# Designing a minibinder against TssJ

The surface our binder covers is made of two stretches of TssJ, a type VI secretion system lipoprotein from Paenalcaligenes. Both combine loop and helix, and both mix aromatic side chains with charged and polar ones. The binder, 72 residues long, meets them with two helices.

Target sequence: MKNTAKSRRYVLALFLSASAYCLSGCAATENQLAIPYAIQLVGTADQNLTQQNQAAPLQITVFQLRAADRFEAADYFGLVQQPQQVLGDQLLGHEAVVVEPEQKQWVSSSGDVNARYVGVVAGYRDLNQSQWRLVMPLPEAKKTNIYKFWQFSPKQAEVRVVLTRQGLQLDSSF

Starting binder: SEERLRRLRREFERLFPRYRRLYQRKRRAEAEADEGDEDDRAEIEDLKRRLQVLYGRLYDIMVAIQALEAQQ

The two are predicted to dock like this:
């Protein structure tokens, strides 16, 4: 009985210590909130037209950002080839995919407690006639979401980005 | 094909600093432009045209590099 009581005390103490550590970690995470998100990339029949007016694949790079000012100031090649050098400590992560015409593709993240923005960059051949860069503020869990382009599911915040002839376009109508 | 890849990478590195400087000039011009000023708007449009030329050259080099890398 004494050994059993001692074992329950050690198990309870370890559980309370682990719970206290988890609560401290969870409290820090909840205060800065990691927002899981997914972006649906929707290719179109007239995306990224060649000189022969044929749709072409697009390389899409998605950036998880602490701040957006360096992202918005940077050139295309700096963002896609030297993202760490250009963005520095504002870069929390990035991922690239290729979207074929009329293809739909998801890019998702479990999030980062320091993330405040998601950046999207598209490798359009004609930059002057293309919105090749898009930045979206992430919603905040403890505030009313004012960004209509974010749709919420029990699992994650979701947004649709259409790869149009004129560039990246948020689809707020889902 | 290794030699062509090295030449393409060198050409990219030669052009990239010119593109980047011109891009920063355009960004500065946009930030300093007065709304409705025709001279400012014309300057920005000229910078955009020059940037599109450099971007197109760099884009073609990048595609060629990627194609050669895929063959390896």
């Amino acid at each position: 009985m004494k050994n059993t009581a001692k074992s329950r005390r050690y198990v309870l103490a370890l559980f309370l210590s682990a719970s206290a550590y988890c609560l401290s970690g969870c409290a820090a995470t909840e205060n800065q909130l990691a927002i899981p998100y997914a972006i649906q990339l929707v290719g179109t029949a007239d995306q990224n037209l060649t000189q022969q007016n044929q749709a072409a694949p697009l390389q899409i790079t998605v950036f998880q950002l602490r701040a957006a000012d360096r992202f918005e100031a940077a050139d295309y090649f700096g963002l896609v080839q030297q993202p760490q050098q250009v963005l520095g400590d504002q870069l929390l992560g990035h991922e690239a995919v290729v979207v074929e015409p009329e293809q739909k593709q998801w890019v998702s993240s479990s999030g980062d407690v320091n993330a405040r923005y998601v950046g999207v960059v598209a490798g359009y051949r004609d930059l002057n006639q293309s919105q090749w860069r898009l930045v979206m503020p992430l919603p905040e869990a403890k505030k009313t979401n004012i960004y209509k382009f974010w749709q919420f599911s029990p699992k994650q915040a979701e947004v649709r980005v259409v790869l149009t002839r004129q560039g990246l376009q948020l689809d707020s109508s889902f | 094909s290794e030699e062509r890849l090295r030449r393409l990478r060198r050409e990219f590195e030669r052009l990239f600093p010119r593109y980047r400087r011109l891009y920063q000039r355009k960004r500065r011009a946009e930030a300093e432009a007065d709304e409705g000023d025709e001279d400012d708007r014309a300057e920005i449009e000229d910078l955009k045209r020059r940037l599109q030329v450099l971007y197109g050259r760099l884009y073609d080099i990048m595609v060629a590099i990627q194609a050669l890398e895929a063959q390896q």

Every structure and binding outcome here is computed, not measured. Each mutant is made from the best design so far and compared with it.

## F16L and Y55M

In the binder's first helix, Phe16 rests against the target's Phe77. In the second, Tyr55 contacts the target's Tyr76, Phe77, Arg125 and Leu127 and hydrogen-bonds to the backbone of Tyr124.

According to the prediction, the double mutant binds worse than the starting design. Its position on the target is uncertain, so we cannot read new contacts. Losing two rings near the target's Phe77 may loosen the fit, but neither change is tested alone.

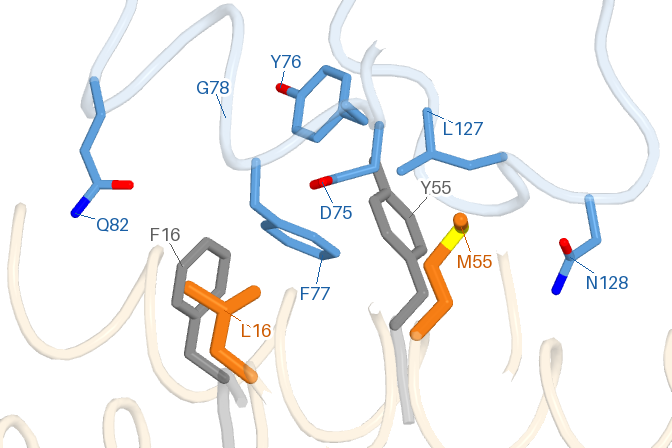
F16L and Y55M near the target's Asp75, Phe77 and Leu127, with old side chains in gray, new ones in orange and target residues in blue. Each close-up shows one of several predicted models, with close polar atoms joined by dashes; some don't hold up in repeat predictions, and the text doesn't count them.

## Y19L and K48Y

Binder Tyr19, in the first helix, lies against the target's Asp75 and Phe77. Binder Lys48, in the second, hydrogen-bonds through its backbone to the target's Asn128.

When it comes to this pair, predicted binding gets far worse, and no reliable arrangement emerges. Leucine may cover less surface than the ring, or tyrosine may be awkward at 48. We cannot separate the two.

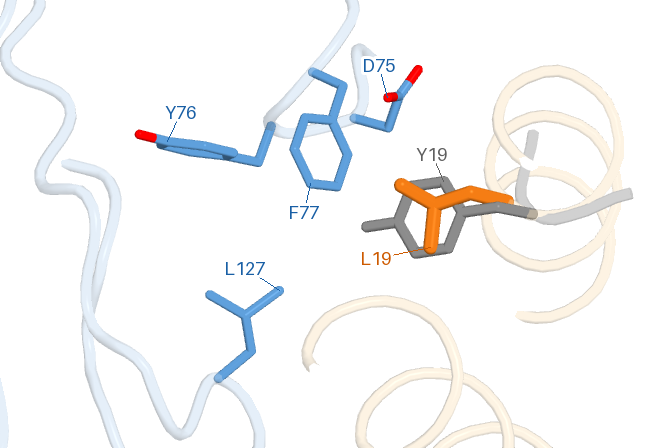
Y19L, laid onto the earlier design's pose, near the target's Asp75, Tyr76, Phe77 and Leu127.

## Q52M

Gln52, in the binder's second helix, hydrogen-bonds to the target backbone at Arg125, Leu127 and Asn128, and touches Asp126.

With Q52M, computed binding comes out much weaker, and the binder's placement is doubtful. Methionine is similar in length to glutamine but lacks its amide, which probably leaves those backbone groups without a partner.

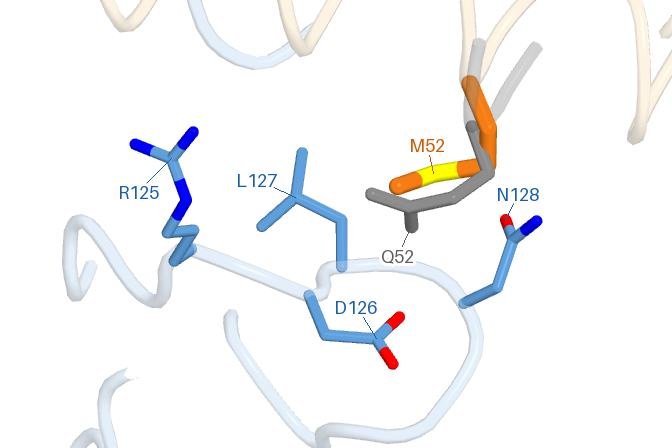
Q52M beside the target's Arg125, Asp126, Leu127 and Asn128.

## R20K

Arg20, in the binder's first helix, forms a salt bridge with the target's Asp75.

The predicted verdict for R20K is that binding holds steady. Lysine keeps the positive charge but loses the bridge and only brushes the target's Gln82, suggesting that this bridge contributes little. We keep arginine.

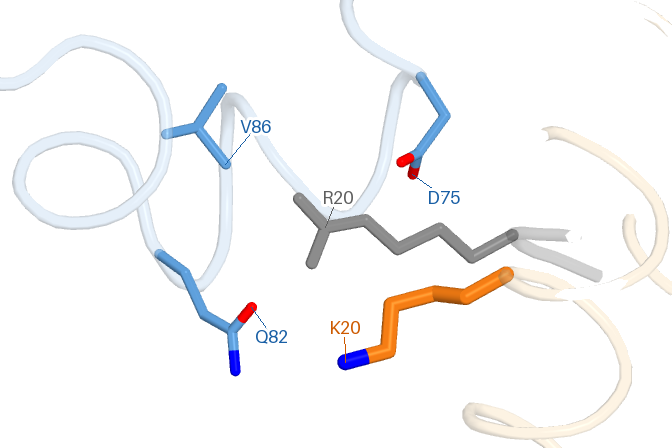
R20K near the target's Asp75, Gln82 and Val86.

## K48I

Here binder Lys48, whose backbone bonds to the target's Asn128, is changed alone.

The prediction has this mutant binding far worse than the best design so far, with no dependable pose. The contacts do not explain this, since isoleucine has the same backbone groups. Its branching near the backbone might disturb the local helix geometry.

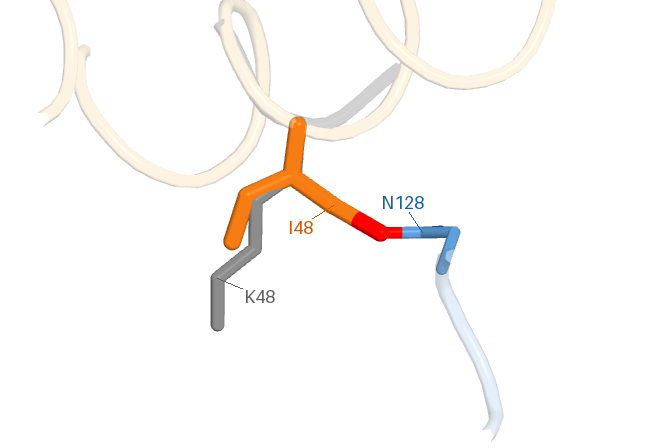
K48I beside the target's Asn128.

## V53P and G56D

Val53 and Gly56 sit in the binder's second helix, and neither makes a lasting contact with the target.

For this pair, modelled binding gets better, and both changes are carried forward. Pro53 still makes no steady contact, while Asp56 just grazes the target's Arg125. Elsewhere, binder Phe16 reaches the target's Asp75 and binder Met62 reaches Tyr76. Binder Gln52 gains a hydrogen bond to the target's Asn128 and loses those to the backbone of Arg125 and Leu127.

Proline can bend a helix and may reseat this one, while aspartate suits a nearby arginine. Either could account for the gain.

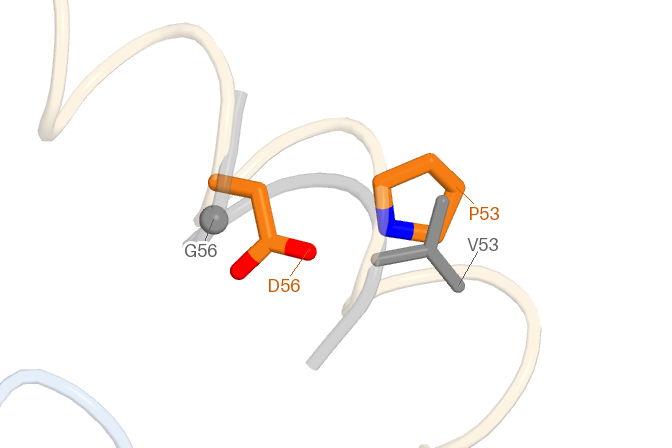
V53P and G56D, with no target residue close enough to be drawn.

## R27H and L58W

Arg27, in the binder's first helix, hydrogen-bonds to the backbone of the target's Glu72 and sits near the like-charged Arg133. Leu58, in the second helix, touches the target's Phe77.

With these changes, predicted binding comes out much weaker, and the pose is unreliable. Tryptophan may crowd the target's Phe77, though the histidine could also be responsible.

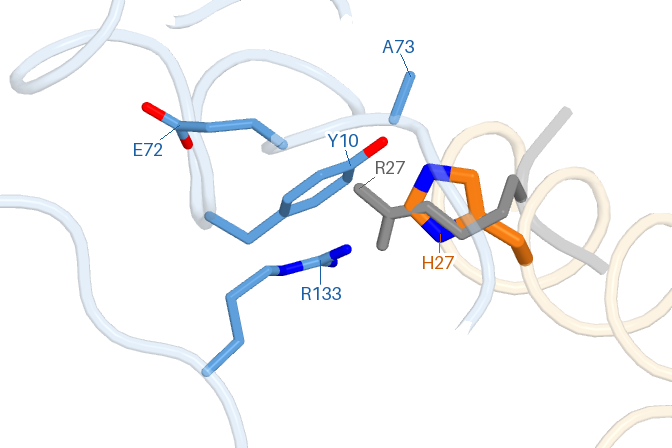
R27H near the target's Glu72, Ala73 and Arg133.

## R27V and Y59D

Binder Arg27, with its bond to the target's Glu72, now changes together with Tyr59. This second-helix tyrosine lies against the target's Arg125 and hydrogen-bonds to the backbone of Gly123.

The computed verdict is greatly worsened binding, without a trustworthy pose. Aspartate offers the target's Arg125 an opposite charge but lacks tyrosine's reach and flat face. That may be the cost, although valine's share is unknown.

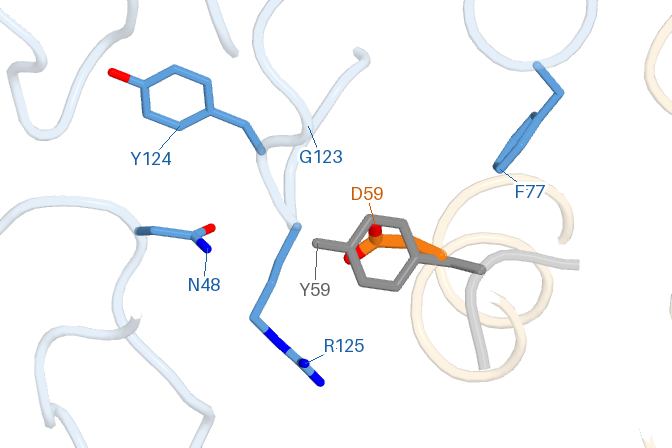
Y59D near the target's Phe77, Gly123, Tyr124 and Arg125.

## Y23I and Y59F

Tyr23, in the binder's first helix, covers the target's Ala74 and Asp75 and hydrogen-bonds to the Ala74 backbone. Binder Tyr59 bonds similarly to the target's Gly123 and leans on Arg125.

According to the prediction, this mutant binds far worse, and its placement is uncertain. Both changes remove a hydroxyl, so lost bonds to the target backbone are a plausible cause. We cannot say which matters more.

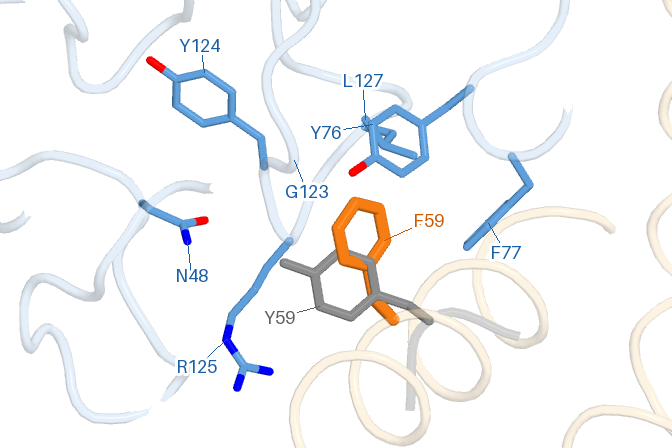
Y59F near the target's Phe77, Gly123, Tyr124 and Arg125.

## M62K

Met62, in the binder's second helix, contacts the target's Tyr76 and Phe77.

As for M62K, predicted binding stays where it was. Lysine still touches the target's Phe77 but not Tyr76. Binder Arg20 gains a hydrogen bond to the target's Gln82, and binder Phe16 loses contact with Asp75. Lysine's long hydrocarbon stem probably stands in for methionine. We keep Met62.

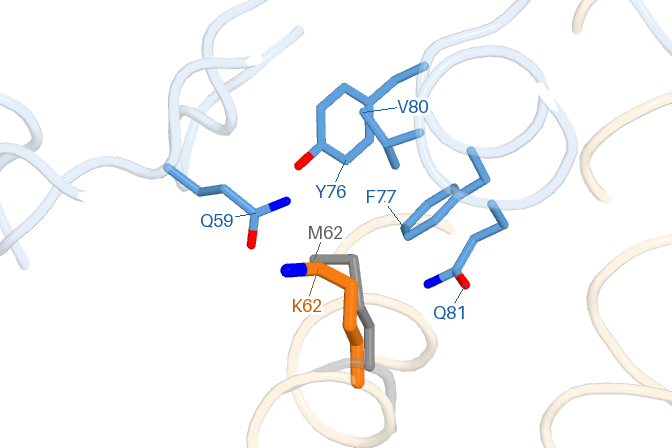
M62K near the target's Tyr76, Phe77 and Gln81.

## F12L

Phe12, in the binder's first helix, sits against the target's Phe77.

With F12L, modelled binding comes out much weaker, and the binder has no well-defined placement. Leucine is also hydrophobic, so the reach or flat shape of the ring appears to matter.

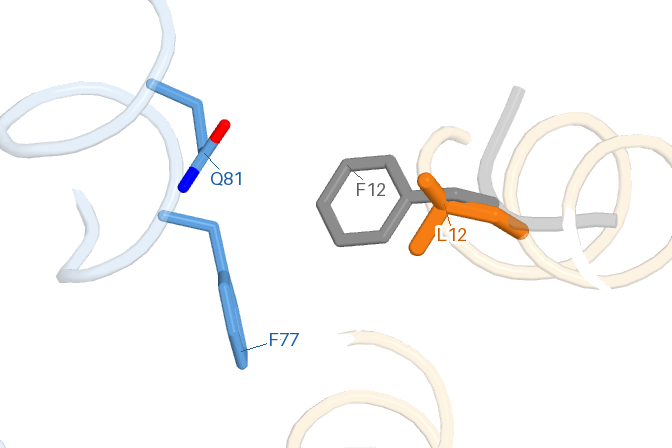
F12L beside the target's Phe77 and Gln81.

## Q52Y

In the best design so far, binder Gln52 hydrogen-bonds to the target's Asn128.

The predicted verdict for Q52Y is worsened binding. Tyrosine lies against the target's Asp126 and Asn128 without making that bond, and a new salt bridge from binder Asp56 to the target's Arg125 does not compensate. Together with Q52M, this suggests that the position needs glutamine's hydrogen bonding more than bulk.

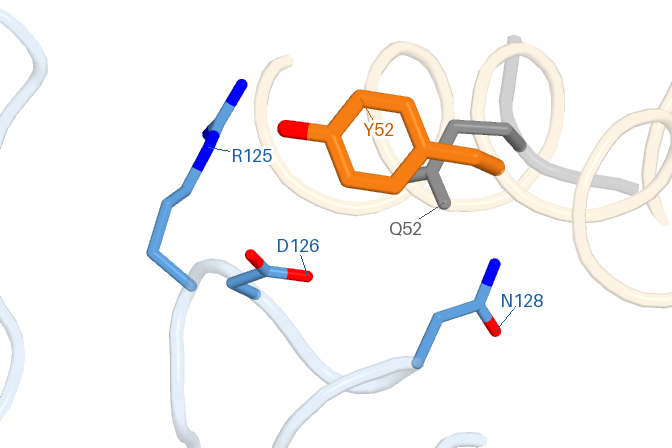
Q52Y beside the target's Arg125, Asp126 and Asn128.

## F16Y

Binder Phe16 now rests against the target's Asp75 and Phe77.

The prediction has F16Y binding far better than the best design so far, and we carry it forward. Tyrosine keeps both contacts and adds hydrogen bonds to the target's Asp75 and the backbone of Gly78. The likely lesson is that a ring beside polar groups can gain from a hydroxyl without giving up its packing.

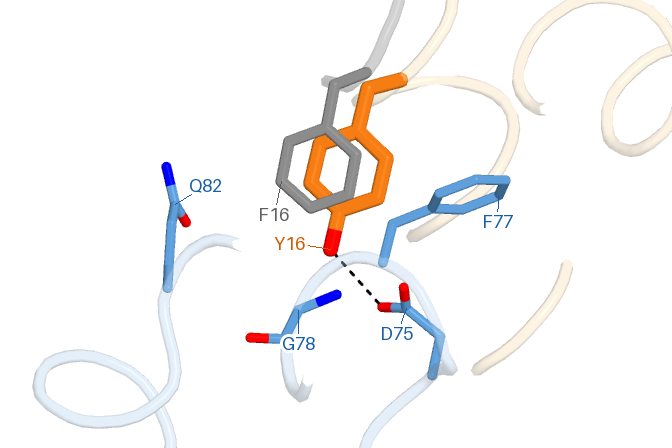
F16Y near the target's Asp75, Phe77 and Gly78.

## Y55W

Binder Tyr55 touches the target's Phe77 and Leu127 and hydrogen-bonds to the backbone of Tyr124.

When it comes to Y55W, computed binding is essentially unchanged. Tryptophan adds contact with the target's Tyr76 and bonds to the Arg125 backbone instead, while binder Tyr16 loses its bond to the target's Gly78. The site seems to accept a larger ring without rewarding it, so Tyr55 stays.

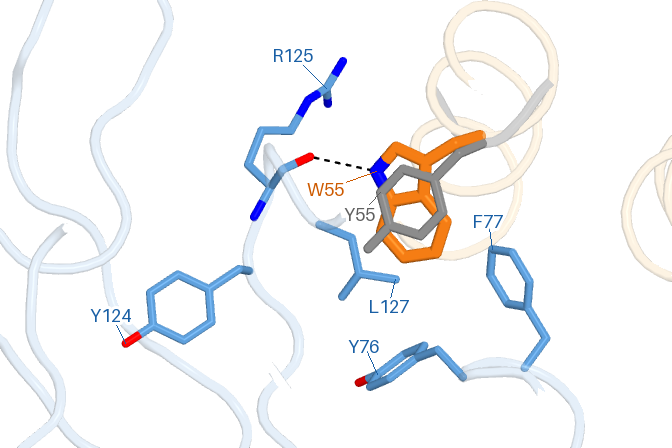
Y55W among the target's Tyr76, Phe77, Arg125 and Leu127.

## Y19K

Binder Tyr19 lies across the target's Asp75 and Phe77.

With Y19K, predicted binding comes out weaker. Lysine forms a salt bridge with the target's Asp75 but leaves Phe77. Binder Tyr16 loses its bond to the target's Gly78, and binder Tyr23 loses its hold on Ala74, although binder Lys48 and Gln52 gain bonds to the target's Gln129 and Asp126. An ion pair is apparently a poor trade for a ring here.

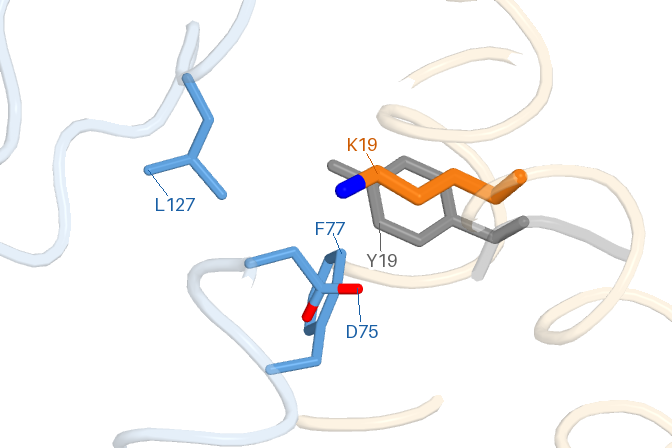
Y19K near the target's Asp75, Phe77 and Leu127.

## Y19F

This change removes only the hydroxyl from binder Tyr19, whose ring spans the target's Asp75 and Phe77.

The computed verdict is improved binding, and Y19F is carried forward. Phenylalanine keeps both contacts. Binder Lys48 and Tyr55 now lean on the target's Asn128, and binder Tyr59 reaches Phe77. Binder Tyr16 loses the target's Phe77 and Gly78, and binder Tyr55 loses its bond to Tyr124.

The hydroxyl at 19 had no hydrogen-bond partner on the target, so removing it may let the ring settle more comfortably.

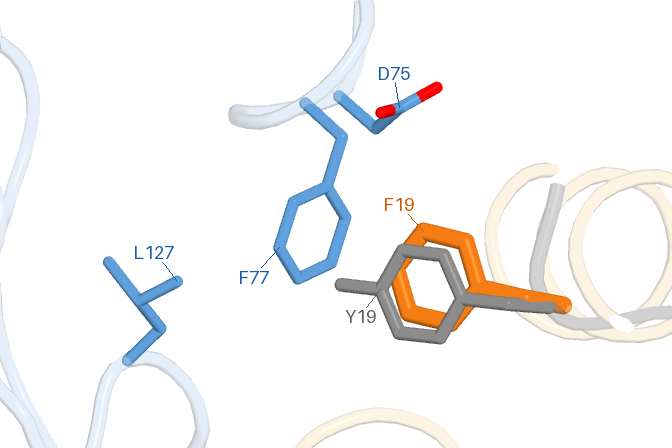
Y19F near the target's Asp75, Phe77 and Leu127.

## Y55D

Binder Tyr55 now contacts the target's Phe77, Leu127 and Asn128.

According to the prediction, Y55D binds no differently from the best design so far. Aspartate only skims those three residues, but binder Gln52 gains a hydrogen bond to the target's Asp126, and the backbone of binder Asp56 bonds to Arg125. These may offset the lost packing, and the ring seems dispensable in this design. Lacking a gain, we keep tyrosine.

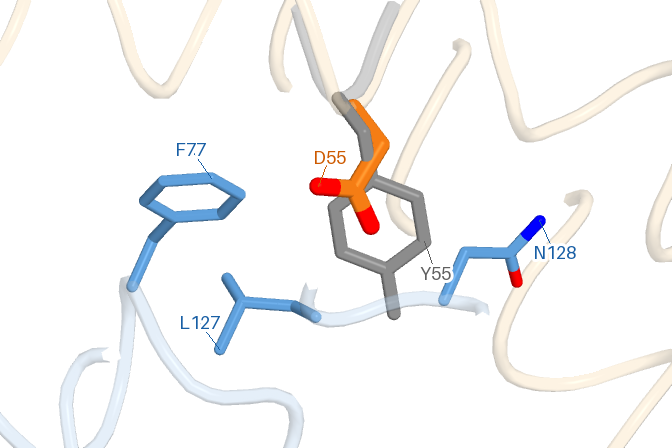
Y55D near the target's Phe77, Leu127 and Asn128.

## R27E

Binder Arg27 bonds to the backbone of the target's Glu72 while sitting near the positive Arg133.

For R27E, modelled binding stays about where it was. Glutamate forms a salt bridge with the target's Arg133, and binder Arg20 forms one with Asp75. However, the Glu72 bond goes, as do binder Tyr23's packing on the target's Ala74 and binder Gln24's bond to the Ala73 backbone. Gains and losses seem to cancel, and Arg27 stays.

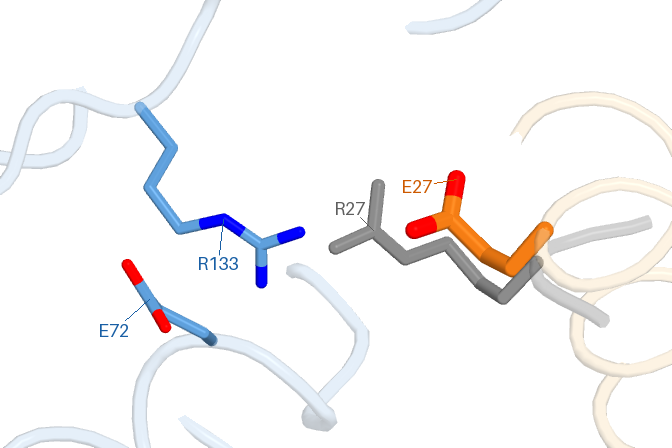
R27E near the target's Glu72 and Arg133.

## The resulting design

The best design overall carries F16Y, Y19F, V53P and G56D. It is predicted to bind far better than the starting design, and its interface is modelled with confidence.

Final binder: SEERLRRLRREFERLYPRFRRLYQRKRRAEAEADEGDEDDRAEIEDLKRRLQPLYDRLYDIMVAIQALEAQQ

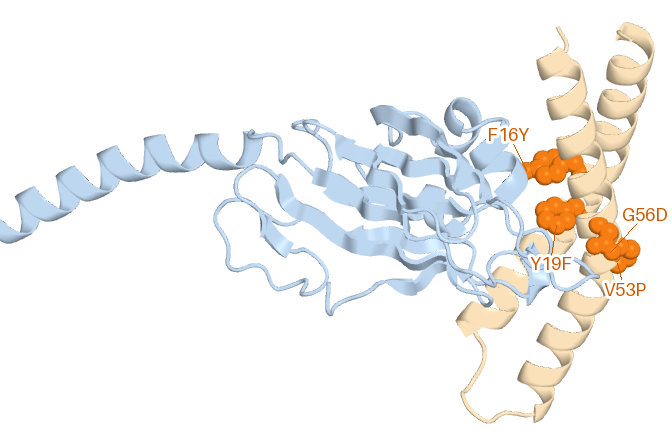
The whole final complex, with the target in pale blue, the binder in pale orange and side chains that differ from the start as orange spheres.

## What this target wants from a binder

The predictions favor surrounding the target's Phe77 with hydrophobic side chains, here from binder positions 12, 19, 55, 58, 59 and 62. Phenylalanine is preferred at 12 and 19. At neighboring position 16, tyrosine gives the largest predicted gain, probably through its hydrogen bond to the target's Asp75.

Around this center, the predictions favor polar partners: binder Gln52 and Lys48 at the target's Asn128, and Asp56 and Asp60 bridging to its Arg125. Asp56 arrives with Pro53, so their merits remain entangled. Binder Tyr23 and Tyr59 bond to the target backbone and seem worth keeping, though both are tested only in double mutants.

Binder positions 20, 27, 55 and 62 each tolerate at least one substitution, and a new salt bridge alone is no guarantee of better predicted binding. The predictions argue for avoiding leucine at 12, lysine at 19, isoleucine at 48, and methionine or tyrosine at 52.